Q: A serine on one of the target's helices sits against the binder, with acidic residues nearby and hydrophobic ones beyond. The target is a DUF1338 family protein from Pseudomonas: MNKQDTAFYSLLNEIAQGKSEIKDPAEVDTLERLISFNYAQALADVSHPQLIYSGAQMTPMGRAFLAECKAAEHPVR

The starting design is an 80-residue minibinder: SIEIELGLSIAFLRRIIVELLIEKKISRETIKPRLSELDFDSSVIEKFEDIILENLKKGTSIDEIIPKLREIVEEYFASQ

Here is the predicted structure of the unmutated complex.
């Protein structure tokens, strides 16, 4: 997987495990890309100088992407 | 690929809008420099400015603004 796919895979797994608040700048950058690729949804909290996203959830396309990444790592016979 | 460039362009546009909302600096003078960092023709940049200014002044949500910008980005890449 390339660097972007690796970052997408990592953050989508965290979201699947219940992570819903994203405020680390690197994770915020990844999340915004996930949203623009329609792999995730979240709400931008613009009430503070620090950008925070809340309510992060995978979309059906994000789940499909995650499944494709897992299949590539562990091919089914 | 065009799909990757489209996704990255939209992510950058989303970030610009979010930053403008946080800083409370919503004017053509603050928007244009940030948008000009994108590698688009000036006519496309003006469309982005018009859409962002009009919708942010009306209080339109980011999630309703982005599809309008996406249509323009898609059209631009289709013409390349």
């Amino acid at each position: 997987m390339n660097k972007q796919d690796t970052a997408f895979y990592s953050l989508l797994n965290e979201i699947a495990q219940g992570k819903s608040e994203i405020k680390d700048p690197a994770e915020v950058d990844t999340l915004e890309r996930l949203i623009s690729f329609n792999y995730a949804q979240a709400l931008a909290d613009v009430s503070h100088p620090q950008l925070i996203y809340s309510g992060a959830q995978m979309t059906p396309m994000g789940r499909a992407f995650l499944a494709e990444c897992k299949a590539a790592e562990h091919p089914v016979r | 690929s065009i799909e990757i460039e489209l996704g990255l362009s939209i992510a950058f546009l989303r970030r610009i809008i979010v930053e403008l909302l946080i800083e409370k600096k919503i004017s053509r003078e603050t928007i244009k420099p940030r948008l000009s960092e994108l590698d688009f023709d000036s006519s496309v940049i003006e469309k982005f400015e018009d859409i962002i200014l009009e919708n942010l002044k009306k209080g339109t949500s980011i999630d309703e603004i982005i599809p309008k910008l996406r249509e323009i980005v898609e059209e631009y890449f289709a013409s390349q």

How do they meet?

A: That serine is the target's Ser36. The binder's first helix runs past it and the acidic Asp29 and Glu32, then reaches the target's Val46, Pro49 and Leu51. All structures and binding changes here are computed, not measured. Each mutant is compared with the template, the best design so far.

Q: Is R14I+I22Q+R70Y predicted to weaken binding?

A: Yes, greatly. In the template, the binder's Arg14 rests against the target's Glu32, Ile22 covers Val46, Pro49 and Leu51, and Arg70, on helix 4, hydrogen-bonds to the Ser36 backbone. The mutant has no reliable docked position. Polar glutamine may suit that hydrophobic patch poorly, but any of the substitutions could be responsible.

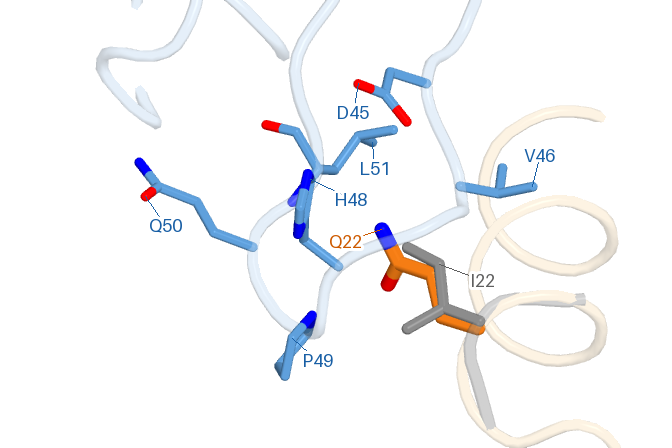
I22Q overlaid on the template's pose near the target's Val46, Pro49 and Leu51, with the old side chain gray, the new one orange and target residues blue. The close-ups each come from a single predicted structure, whose polar contacts are dashed; a bond that most other predictions lack is treated as absent in the text.

Q: Is the binder expected to bind better with I4E?

A: No, far worse. The binder's Ile4, early in helix 1, only grazes the target's Phe37, yet glutamate leaves the docking uncertain. A negative charge may be unwelcome beside that aromatic ring.

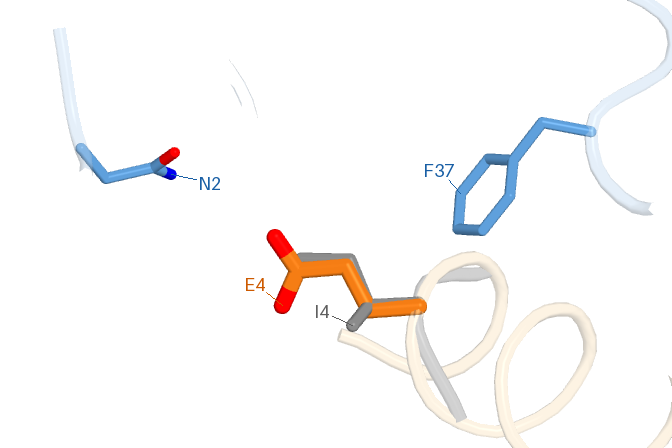
I4E overlaid on the template's pose near the target's Asn2 and Phe37.

Q: Will G7L strengthen the predicted engagement?

A: No, it weakens it sharply. The binder's Gly7 makes a backbone hydrogen bond to the target's Ser36, and with leucine no dependable complex emerges. Glycine probably lets the helices approach more closely than a side chain would allow.

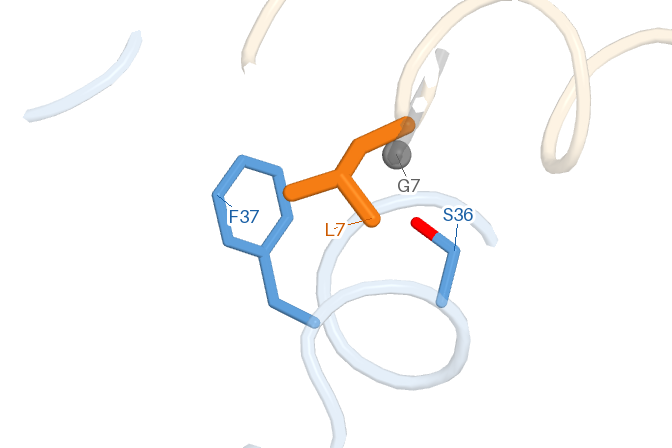
G7L beside the target's Ser36 and Phe37.

Q: Describe how R15Y binds compared with the template.

A: It is predicted to bind much more weakly. The binder's Arg15 forms salt bridges with the target's Asp29 and Glu32. Neutral tyrosine cannot replace that charge pairing, which likely explains why the mutant finds no clear placement.

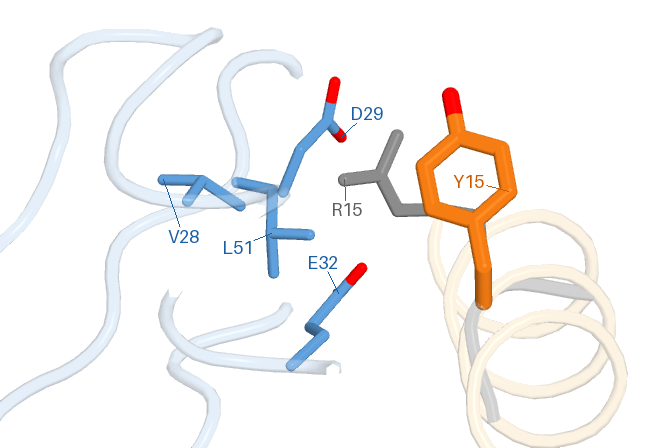
R15Y overlaid on the template's pose near the target's Val28, Asp29, Glu32 and Leu51.

Q: Does I4N+E49K+I62V weaken binding in the model?

A: Yes, severely, and the pose becomes unreliable. In the template, the binder's Ile4 brushes the target's Phe37, Ile62 on helix 4 brushes Ala44, and Glu49 on helix 3 has no lasting contact. Such light contacts explain neither the loss nor which substitution causes it.

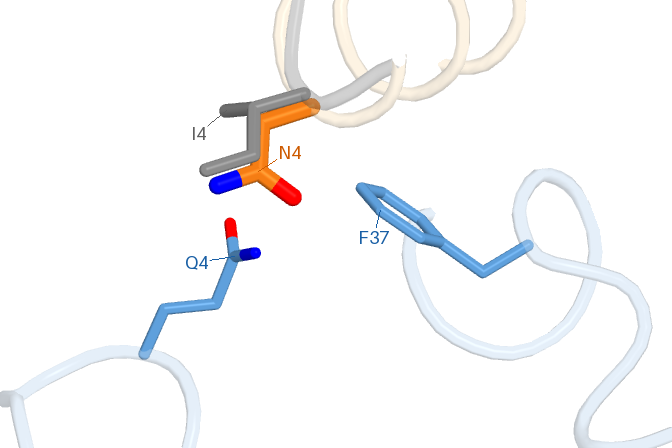
I4N overlaid on the template's pose near the target's Gln4 and Phe37.

Q: Is predicted binding better with I10L?

A: Yes, far better, and this becomes the template. The binder's Ile10 sits against the target's Ser36, whereas Leu10 hardly reaches it, so added contact here is not the explanation. Leucine branches farther from the backbone and favors helices more than isoleucine does, so it may steady helix 1 or ease crowding.

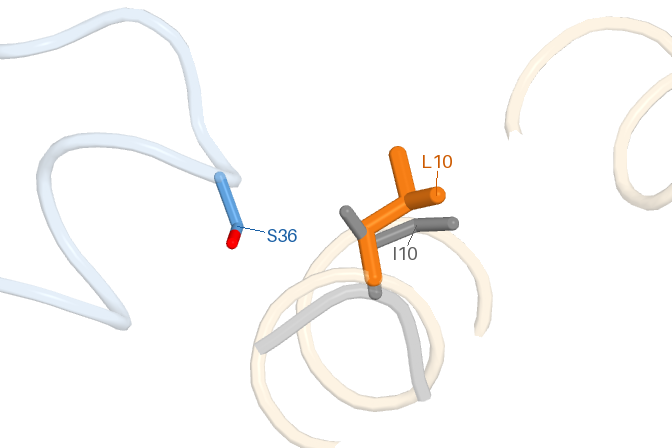
I10L beside the target's Ser36.

Q: Will E3M+L8V+I22S let the binder engage more strongly?

A: No, much less strongly, the model predicts. In the template, the binder's Glu3 skims the target's Phe37, Leu8 lies against Arg33 and Phe37, and Ile22 covers the hydrophobic patch. No convincing complex remains. Valine and serine are smaller than what they replace and may loosen both ends of the interface, though their effects cannot be separated.

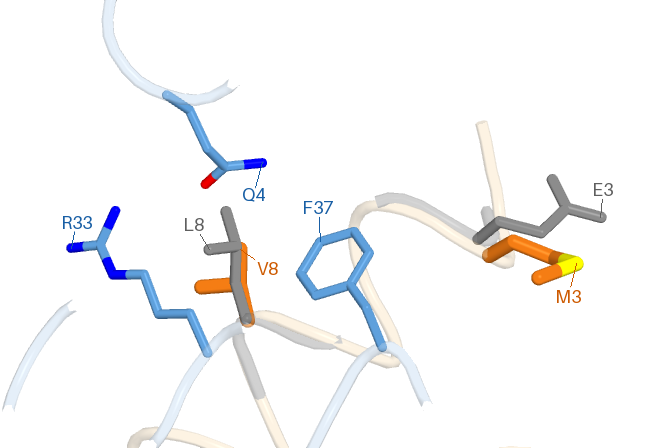
L8V and E3M overlaid on the template's pose near the target's Gln4, Arg33 and Phe37.

Q: How does I4L+L8E+I22V compare with the template?

A: Its computed binding is far weaker, with no settled pose. The binder's Ile4 and Ile22 change conservatively, although valine offers less surface to the target's Val46, Pro49 and Leu51. Glutamate puts a charge where the binder's Leu8 meets the target's Arg33 and Phe37. Lost hydrophobic packing is a plausible cause, but no substitution is isolated.

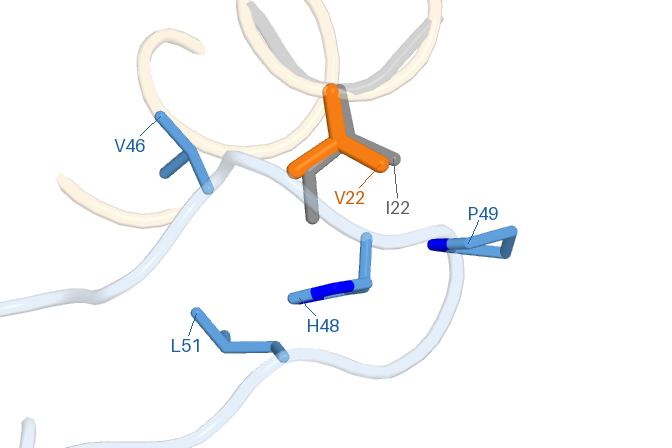
I22V overlaid on the template's pose near the target's Val46, His48, Pro49 and Leu51.

Q: Should L10V+R14E+R70Q be expected to weaken binding?

A: Yes, by a wide margin. The binder's Leu10 and Arg70 only graze the target's Ser36 in this template, while Arg14 leans on Glu32. The mutant cannot be placed with confidence. Its Glu14 could repel the target's Glu32, and valine brings back branching close to the backbone; either might contribute.

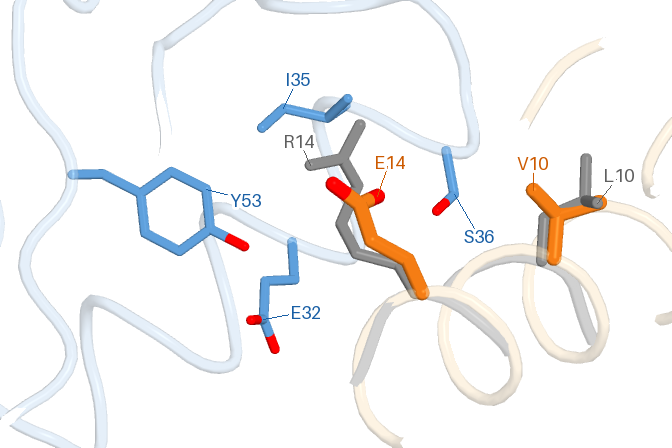
R14E and L10V overlaid on the template's pose near the target's Glu32, Ile35, Ser36 and Tyr53.

Q: Does the model have the binder binding better with I4N+D63N+L69A?

A: Yes, better, and all three substitutions carry forward. Where the binder's Ile4 brushes the target's Phe37, Asn4 packs against it and hydrogen-bonds to the target's Gln4. On helix 4, the binder's Asp63 skims the target's Leu43, whereas Asn63 hydrogen-bonds to the Ala42 backbone. Binder position 69 has no steady contact either way, and the Gly7 bond to the target's Ser36 returns. Neutral amides, able to donate and accept hydrogen bonds, may suit these edges. Still, I4N also appears in an earlier, much weaker mutant, so the credit belongs to the combination.

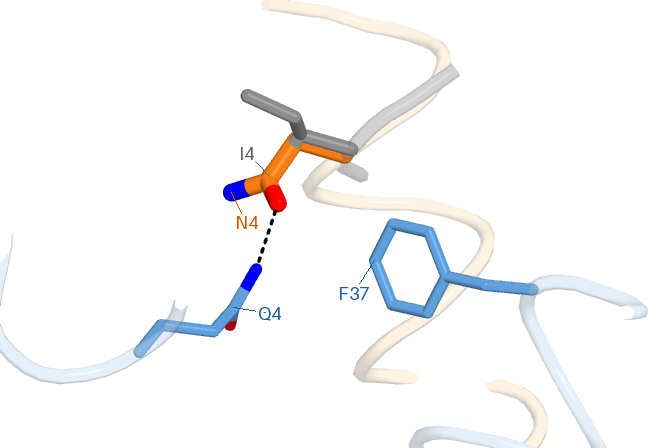
I4N beside the target's Gln4 and Phe37.

Q: Will G7F+L8Y+R14K make the modelled engagement stronger?

A: No, far weaker, and the docking is unresolved. In the template, the binder's Gly7 bonds to the target's Ser36, Leu8 meets Arg33 and Phe37, and Arg14 lies across Glu32 and Ile35. Phenylalanine probably crowds the close approach at Gly7, consistent with G7L, but the bulkier tyrosine and shorter lysine may also matter.

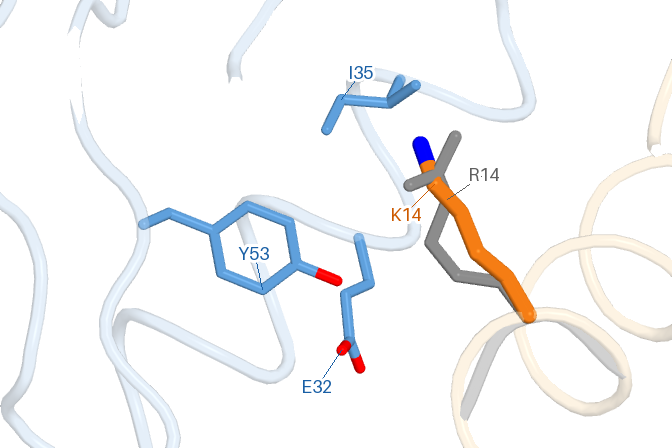
R14K overlaid on the template's pose near the target's Glu32, Ile35 and Tyr53.

Q: Describe how R34K binds relative to the template.

A: It is predicted to bind far more weakly. Neither arginine nor lysine at this position on the binder's helix 2 touches the target steadily. Yet the binder loses its Asn4 packing against the target's Phe37 and its Gly7 bond to Ser36. The effect seems indirect, and the contacts do not show how it arises.

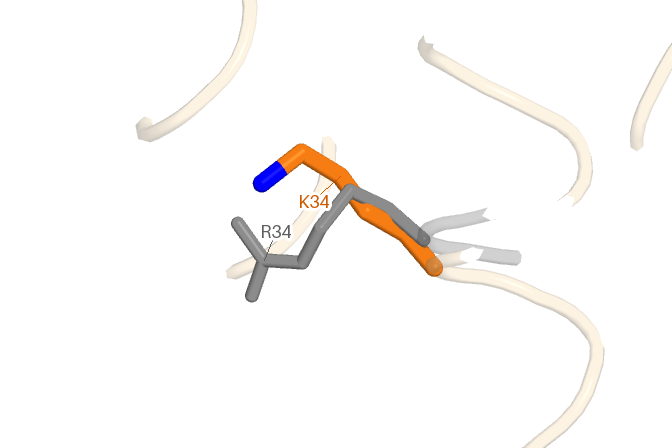
R34K on the binder, with no target residue close enough to draw.

Q: Does G7S+L10M+R15E weaken computed binding?

A: Yes, drastically, leaving no trustworthy pose. The binder's Gly7 and Leu10, both by the target's Ser36, give way to serine and flexible methionine. Glutamate replaces the binder's Arg15, which pairs with the target's Asp29 and Glu32 and touches Leu51. Turning attraction into repulsion is a likely cause, in keeping with R15Y, though the other substitutions may add to it.

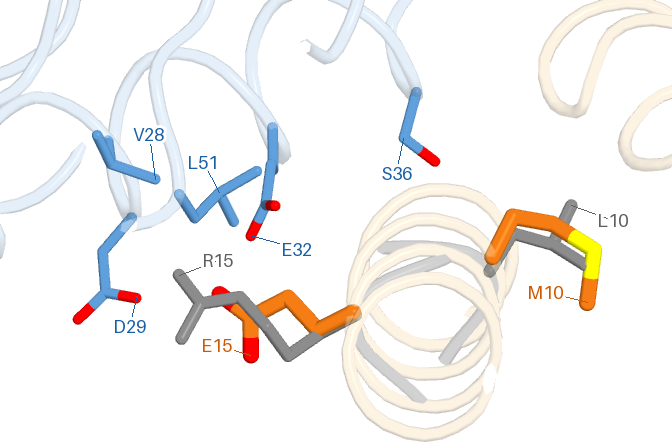
R15E and L10M overlaid on the template's pose near the target's Val28, Asp29, Glu32, Ser36 and Leu51.

Q: Is the binder predicted to bind better with L21Y?

A: No, much worse. Tyrosine, like the binder's Leu21, rests on the target's Val46, and helix 4 even gains contacts with the target's Leu43, Ala44 and Val46. However, the binder's Gly7 loses its bond to Ser36, and Arg15 stops packing against the target's Glu32 and Leu51. The larger ring may shift the binder, trading central contacts for peripheral ones.

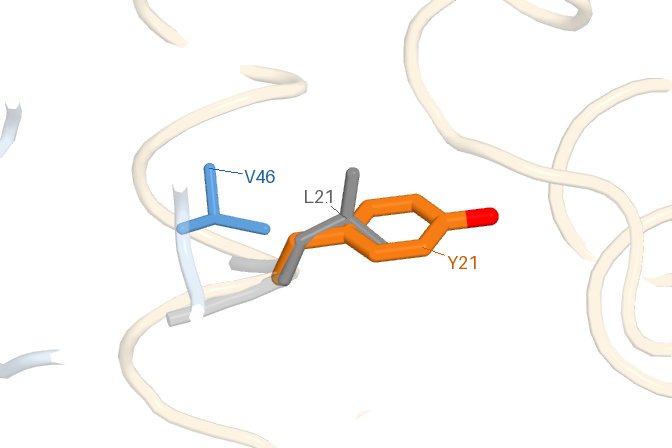
L21Y beside the target's Val46.

Q: Will A11S let the binder engage the target more strongly?

A: No, the prediction is far weaker engagement. The binder's Ser11 keeps alanine's contact with the target's Arg33 and adds a backbone hydrogen bond to Ser36. But the binder's Arg15, a turn along the helix, loses its packing against the target's Glu32 and Leu51. A hydroxyl in this snug spot may disturb the fit more than the new bond helps.

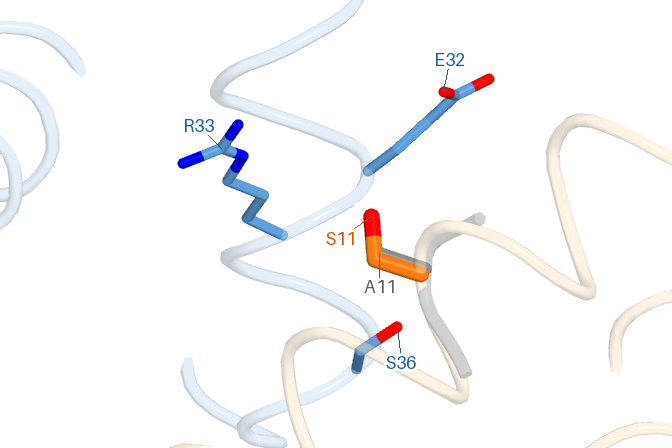
A11S beside the target's Glu32, Arg33 and Ser36.

Q: How does E3V+L10I+N63S bind compared with the template?

A: Much more weakly, by prediction. The binder's Val3 grazes the target's Phe37 just as Glu3 does. Its Ile10 presses on the target's Ser36 again, and the shorter Ser63 loses asparagine's bond to the Ala42 backbone. The binder's Asn4 also stops packing against the target's Phe37, and Arg15 against Leu51. Undoing I10L plausibly contributes, though its share here is unknown.

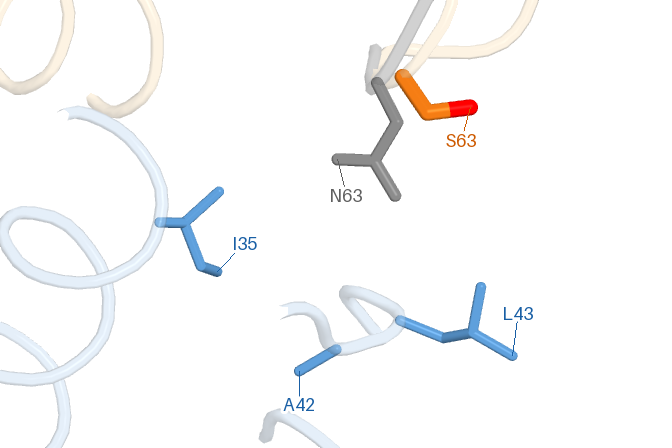
N63S near the target's Ile35, Ala42 and Leu43.

Q: Which design is best overall?

A: The one carrying I4N+I10L+D63N+L69A, which has a confidently modelled interface and is predicted to bind far better than the start. Its sequence is: SIENELGLSLAFLRRIIVELLIEKKISRETIKPRLSELDFDSSVIEKFEDIILENLKKGTSINEIIPKAREIVEEYFASQ

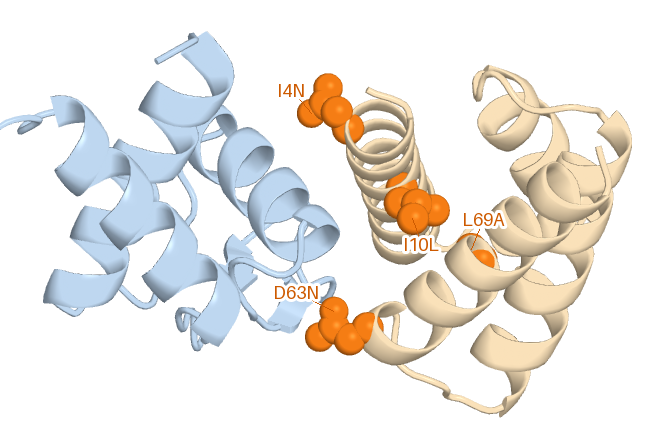
The whole final complex, with the target pale blue, the binder pale orange and side chains that differ from the start as orange spheres.

Q: What does this target want from a binder?

A: The predictions favor a helix lying close against the target's Ser36, with glycine at binder position 7, alanine at 11 and leucine rather than isoleucine at 10. They favor arginine at 15 to pair with the target's Asp29 and Glu32, and leucine rather than tyrosine at 21, against Val46.

The binder's Leu8 on the target's Arg33 and Phe37, Arg14 on Glu32 and Ile35, Ile22 on the hydrophobic patch, and Arg70 at the Ser36 backbone are worth keeping, though each changes only in combinations. The binder's Val18, against the target's Leu51, is untested. Asparagines at binder positions 4 and 63 add edge hydrogen bonds and are favored together with Ala69.

The predictions disfavor bulk at binder position 7, a hydroxyl at 11, glutamate at 4 and loss of the positive charge at 15. Even a mild swap away from the interface, such as R34K, can be costly, and extra contacts tend not to pay when the packing of helix 1 suffers.